# Mutating a minibinder against the protease Prp

The target is the ribosomal processing cysteine protease Prp from Bacillota.

Target sequence: MIKVQIKRNNKYITQIKIKGHAQFGEYGKDLVCAGVSAVATGICNTLAKKGFLEEKKCAIILKNGNIMIDVYENDEVMQVILETLVISLESFTEDYHQYIKITYEEE

Starting binder sequence: MKELIEKGRELLPQLLERFVEVDDMDEELIELTFPAGRKMGKMKKLNEEGEIEKVKEEAKKERDIVLKKLDEFKDPKMRELVKEFIKTLEEIIS

Predicted starting complex, target first:
Amino acid sequence: MIKVQIKRNNKYITQIKIKGHAQFGEYGKDLVCAGVSAVATGICNTLAKKGFLEEKKCAIILKNGNIMIDVYENDEVMQVILETLVISLESFTEDYHQYIKITYEEE
Amino acid sequence: MKELIEKGRELLPQLLERFVEVDDMDEELIELTFPAGRKMGKMKKLNEEGEIEKVKEEAKKERDIVLKKLDEFKDPKMRELVKEFIKTLEEIIS
Repeated sequence: MIKVQIKRNNKYITQIKIKGHAQFGEYGKDLVCAGVSAVATGICNTLAKKGFLEEKKCAIILKNGNIMIDVYENDEVMQVILETLVISLESFTEDYHQYIKITYEEE
Repeated sequence: MKELIEKGRELLPQLLERFVEVDDMDEELIELTFPAGRKMGKMKKLNEEGEIEKVKEEAKKERDIVLKKLDEFKDPKMRELVKEFIKTLEEIIS
């Protein structure tokens, strides 16, 4: 099962974690894993290309079937990018709830 | 104060990069270290607002957390970076 954890402070995203999207699996799970991986990688690349990593406004770890994004210093453009990722992941849960679960935490 | 906060913010990317380089990645230690950048960013904002006592309070909280876990950083380079981060926080507190 793909597990997503989203932390917020008020309405701002402070952390996104995604695990389990790199597993060999059942029919249907492979489709969801590929979709999640493509979306998450694209968002992480976008954050990097916008300079948010170089500016030390966020940090990203991509290793061993883990994607971890943490916000160091908030930025309005960065939040739109992060919310796009959240909305995309939520869209998977509507049709594929048995393969992906999202947990929300308020800080 | 400004320079110390920036020093702390520069150390964290180096530590995270080291986590990526080593094969023995401890998820608990990453979870400990990863949010520290956000706390340093908070200290930067508080310092800009003149809230020096709140900066010191946040630095003390972060120092205490990282210090308790120092011995769990097995990689020598990680331990060096963590020790330097703790020292920087202690300078902010004083």

All structures and effects on binding described here are computed predictions, not measurements.

1. Gly37Val+Gly41Trp replaces two glycines in the binder's second helix. The parent, meaning the best design so far, is the starting sequence, and it docks too uncertainly for us to say what either glycine touches. The pair is predicted to yield a looser binder and is dropped. The variant has no reliable placement either. Added bulk may be the trouble, but we cannot tell the two mutations apart.

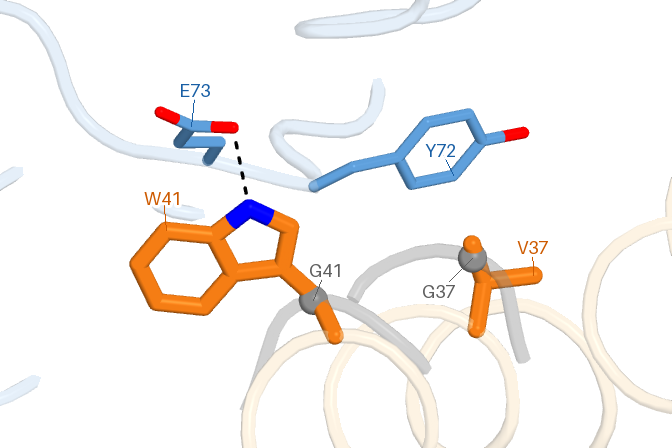
Gly37Val+Gly41Trp with target Tyr72 and Glu73, showing old side chains in gray, new ones in orange and target residues in blue. Only one of the repeated predictions is pictured each time, with dashes for its possible hydrogen bonds; some don't hold up in repeat predictions, and the text doesn't count them.

2. Phe34Met swaps an aromatic ring in the second helix, with no assignable partners, for a flexible hydrophobic chain. Predicted affinity is about the same as the parent's, so Phe34 stays. Methionine does nothing evident to settle the docking.

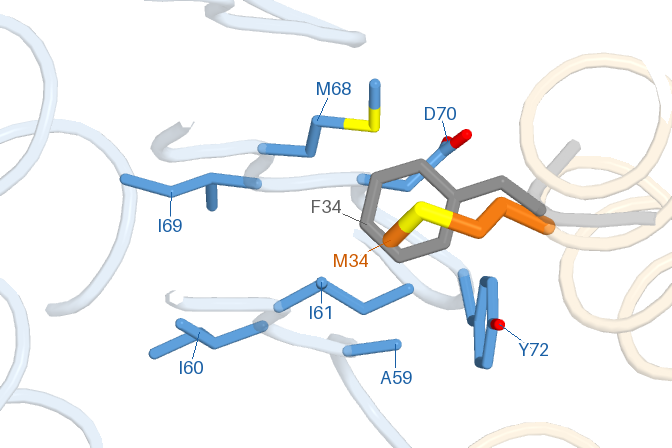
Phe34Met with target residues including Ile61, Met68, Asp70 and Tyr72.

3. Val20Glu puts a charge on the first helix, where the valine's contacts are likewise undefined. Binding is expected to stay roughly level, and we keep valine. With both complexes uncertain, there is little chemistry to read from this.

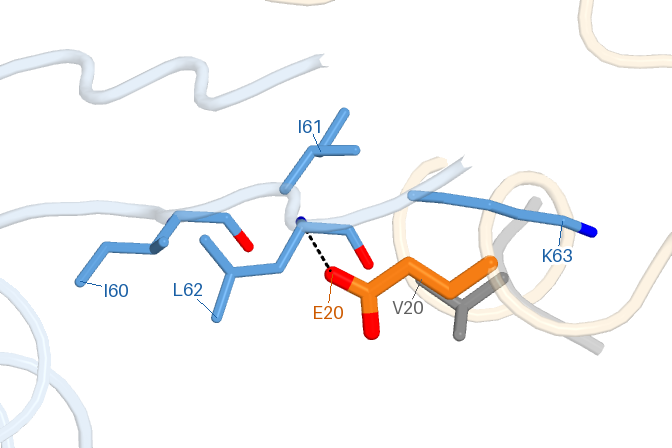
Val20Glu with target Ile60, Ile61, Leu62 and Lys63.

4. Pro35Lys+Gly37Trp changes two second-helix residues, neither with dependable contacts. The combination is likely detrimental to binding and is set aside. Removing a proline often steadies a helix, but the docking remains unresolved, and any such effect is confounded with that of the tryptophan.

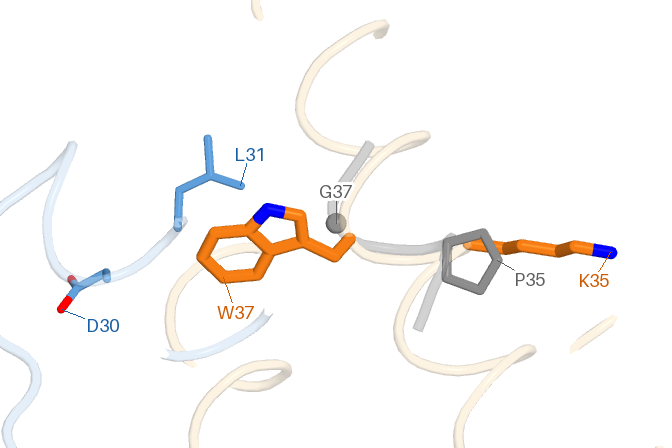
Pro35Lys+Gly37Trp with target Asp30 and Leu31, the old binder laid onto the new pose.

5. Glu10Asp shortens an acidic side chain of the first helix whose partners are unknown. The mutation is predicted to be about neutral, so the parent stands. The charge is conserved, which may explain the indifference, though there is still no trustworthy interface to inspect.

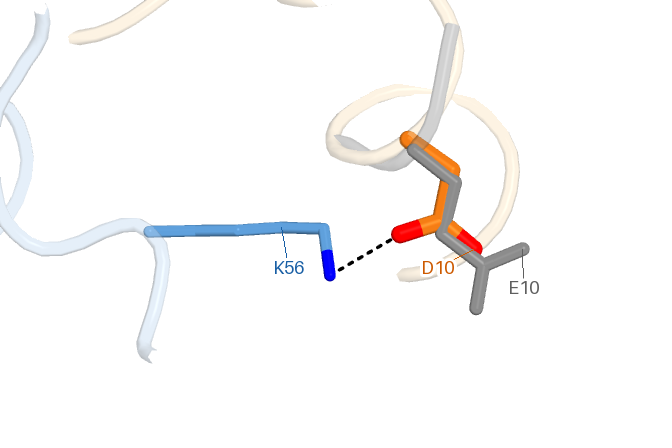
Glu10Asp with target Lys56.

6. Gly37Ile puts a branched hydrophobe in place of the second-helix glycine, for which we have no defined contacts. This yields a looser binder in the prediction and is not kept. The placement stays uncertain, but here the loss belongs to position 37 alone, which may be short of room.

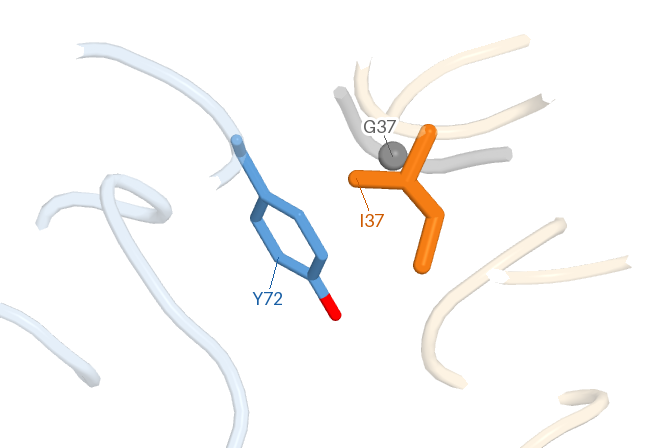
Gly37Ile with target Tyr72.

7. Glu31Ala removes a carboxylate from the second helix, again with no established partner. Computed affinity is lower than the parent's, so Glu31 remains. The glutamate seems to contribute something, although these poorly docked models cannot show what.

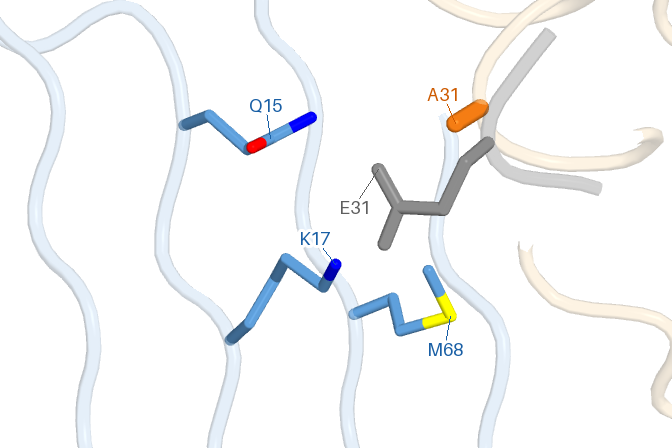
Glu31Ala with target Gln15, Lys17 and Met68.

8. Gly37Trp now comes alone, on the same uncertainly placed parent. Binding is expected to decrease, and we keep the glycine. No convincing complex emerges. Every variant with a larger residue at 37 has fared worse, which suggests crowding or a backbone that prefers glycine.

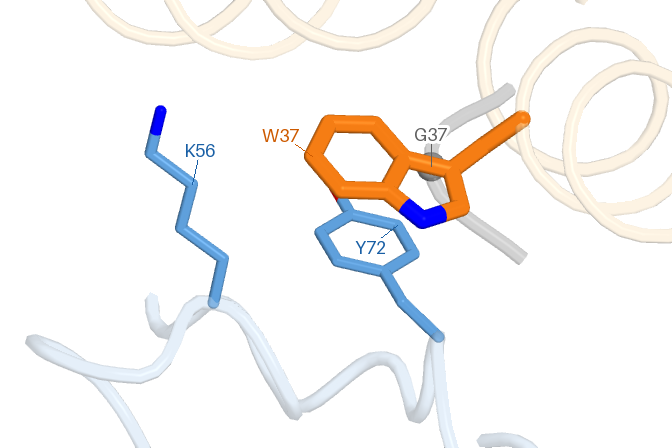
Gly37Trp with target Lys56 and Tyr72.

9. Glu31Gln+Phe34Tyr neutralizes the acid and adds a hydroxyl to the ring a helical turn away, neither old residue having assignable contacts. The pair is likely beneficial for binding and becomes the parent. We now have a credible complex, with the second helix lying against the target's β-strands. The binder's Tyr34 packs against target Lys7, Thr14, Gln15, Asp70 and Glu107, and hydrogen-bonds to Thr14 and Glu107, whereas its Gln31 only grazes target Gln15, Lys17 and Met68. The contacts point toward the tyrosine, but this step alone cannot assign the credit.

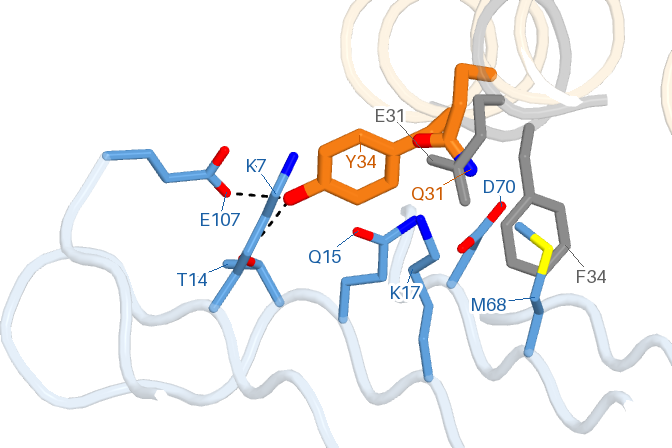
Glu31Gln+Phe34Tyr with target Lys7, Thr14, Gln15, Lys17, Met68, Asp70 and Glu107.

10. Gln31Glu restores the acid where glutamine brushes target Gln15, Lys17 and Met68. It is predicted to help binding greatly and is carried forward. Glu31 hydrogen-bonds to target Gln15 and lies against target Lys17, forming a salt bridge with it. The two side chains are nearly the same shape, so charge is the likely reason. This design also differs from the start only by Phe34Tyr, which isolates the tyrosine as the source of the earlier gain. Its hydroxyl probably anchors the ring in a polar patch, as neither phenylalanine nor methionine could.

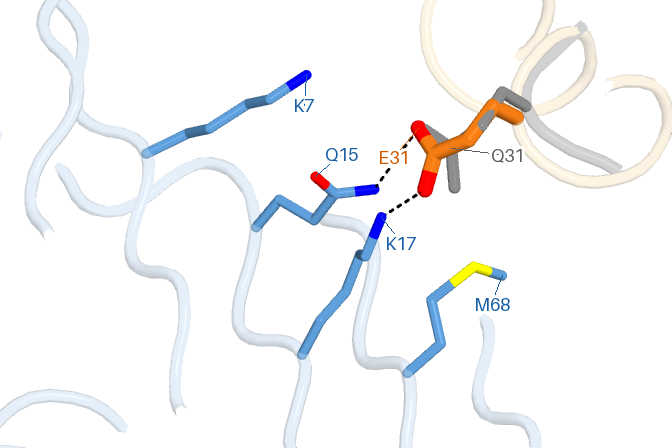
Gln31Glu with target Lys7, Gln15, Lys17 and Met68.

11. Glu31Tyr puts an aromatic ring in place of the acid that engages target Gln15 and Lys17. The modelled result is a far looser binder, and it is discarded. The complex no longer has a dependable arrangement. Alanine, glutamine and tyrosine have each done worse than glutamate here, consistent with a need for negative charge opposite the lysine.

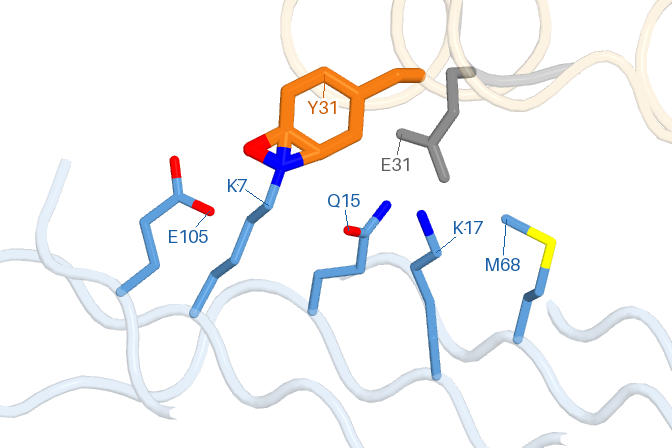
Glu31Tyr with target Lys7, Gln15, Lys17, Met68 and Glu105.

12. Arg9Tyr alters a first-helix arginine that hydrogen-bonds to the backbone of target Glu55, rests against target Lys56 and forms a salt bridge with target Glu73. Predicted affinity is much lower, so Arg9 stays. The docking again becomes uncertain. Tyrosine lacks the positive charge and flexible reach that presumably let arginine serve both a backbone carbonyl and a carboxylate.

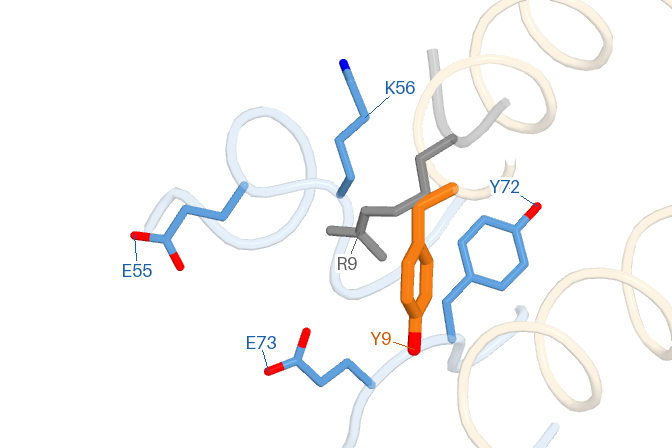
Arg9Tyr with target Glu55, Lys56, Tyr72 and Glu73.

13. Glu27Lys reverses the charge of a second-helix residue that forms a salt bridge with target Lys19. Binding is expected to fall sharply, and the mutation is rejected. The new lysine sits close to target Lys19, so an attraction has probably become a repulsion. The backbone hydrogen bond between binder Val20 and target Lys63 also disappears, suggesting that the disturbance spreads.

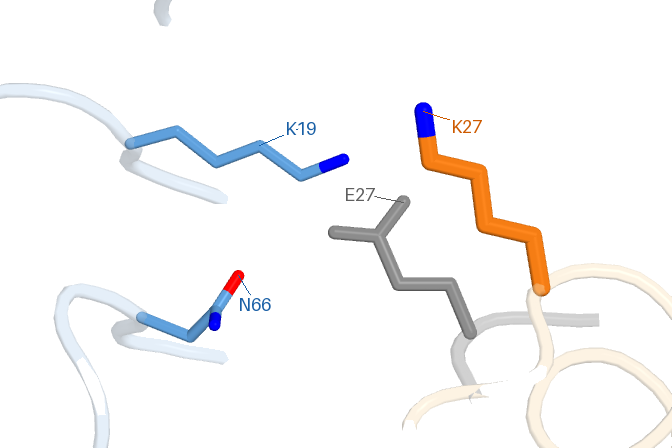
Glu27Lys with target Lys19 and Asn66.

14. Phe19Tyr+Arg38Met involves both helices. Binder Phe19 makes only glancing contact with target Lys63, while binder Arg38 packs against target Thr14 and hydrogen-bonds to the backbone of target Val71. The pair is likely very detrimental to binding and is dropped. Tyr19 gains packing on target Ile61 and Lys63 and a backbone hydrogen bond with the latter, but Met38 merely skims target Thr14, Val71 and Tyr72. Elsewhere, binder Val20 and Asp23 lose their hydrogen bond and salt bridge, respectively, to target Lys63, and binder Ile30 comes away from target Met68. Either losing the arginine or a shift caused by the tyrosine could be responsible.

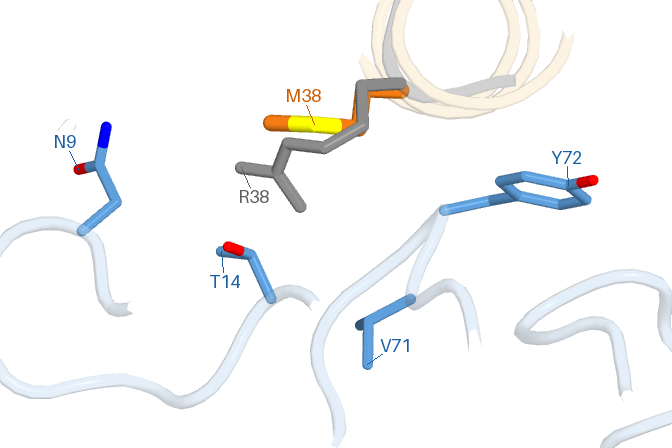
Arg38Met with target Asn9, Thr14, Val71 and Tyr72.

15. Gly41Ala adds a methyl group to the second helix, where glycine scarcely reaches target Tyr72 and Glu73. It is predicted to help binding and joins the parent. Ala41 packs against target Tyr72, and binder Arg38 now does too, although binder Lys44 loses its salt bridge to target Glu73. The methyl probably fills a small gap beside the ring, and alanine may also stiffen the helix. Tryptophan here was part of a losing pair in step 1, so we cannot assume that a larger residue would do better.

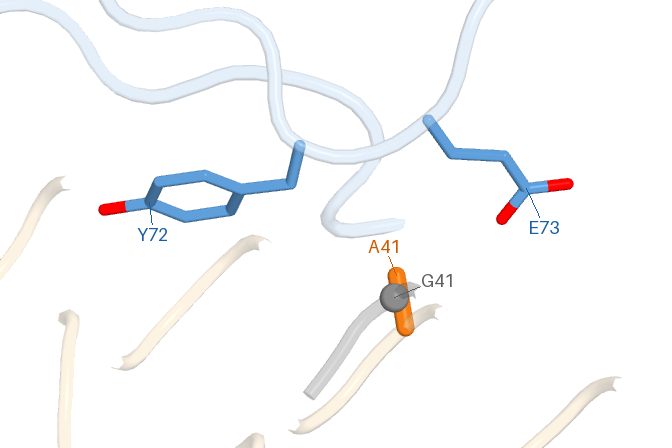
Gly41Ala with target Tyr72 and Glu73.

16. Val20Glu returns on a well-docked parent, where the valine packs against target Ile61 and makes a backbone hydrogen bond with target Lys63. It yields a binder predicted to be about equivalent, so valine stays. Glu20 instead packs against target Leu62 and hydrogen-bonds to its backbone. One set of contacts seems to compensate for the other, in keeping with the indifference seen in step 3.

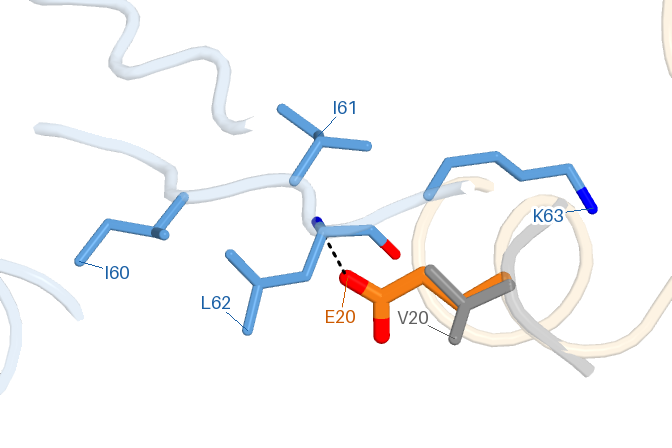
Val20Glu with target Ile60, Ile61, Leu62 and Lys63.

The best design is the one from step 15, which differs from the start by Phe34Tyr+Gly41Ala. It has a confidently modelled interface and is predicted to bind far better than the starting sequence.

Final binder sequence: MKELIEKGRELLPQLLERFVEVDDMDEELIELTYPAGRKMAKMKKLNEEGEIEKVKEEAKKERDIVLKKLDEFKDPKMRELVKEFIKTLEEIIS

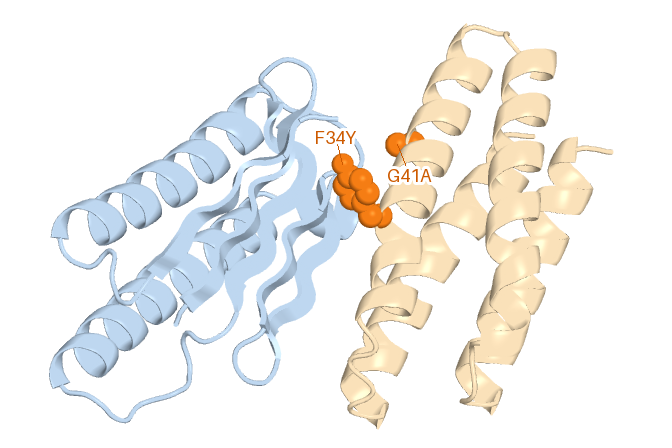
The final complex, with the target in pale blue, the binder in pale orange and the side chains that differ from the start as orange spheres.

Against this target, the predictions favor a helix laid along the β-strands, with tyrosine at binder position 34 to pack and hydrogen-bond around target Thr14 and Glu107. They favor acids at binder positions 27 and 31, facing target Lys19 and Lys17, arginine at 9 beside the target's Glu55 backbone, and alanine at 41 against target Tyr72.

Other contacts support the model but were not tested singly. Binder Leu16 and Ile30 cover target Ile61, with Ile30 also reaching Met68. Binder Asp23 and Met25 meet target Lys63, and binder Arg38 holds the backbone of target Val71. Binder position 20 accepts either valine or glutamate.

The predictions disfavor a positive charge at binder position 27, a neutral residue at 31, tyrosine in place of Arg9, and losing the hydroxyl at 34. They also disfavor bulk at 37, though that evidence comes only from uncertainly docked designs.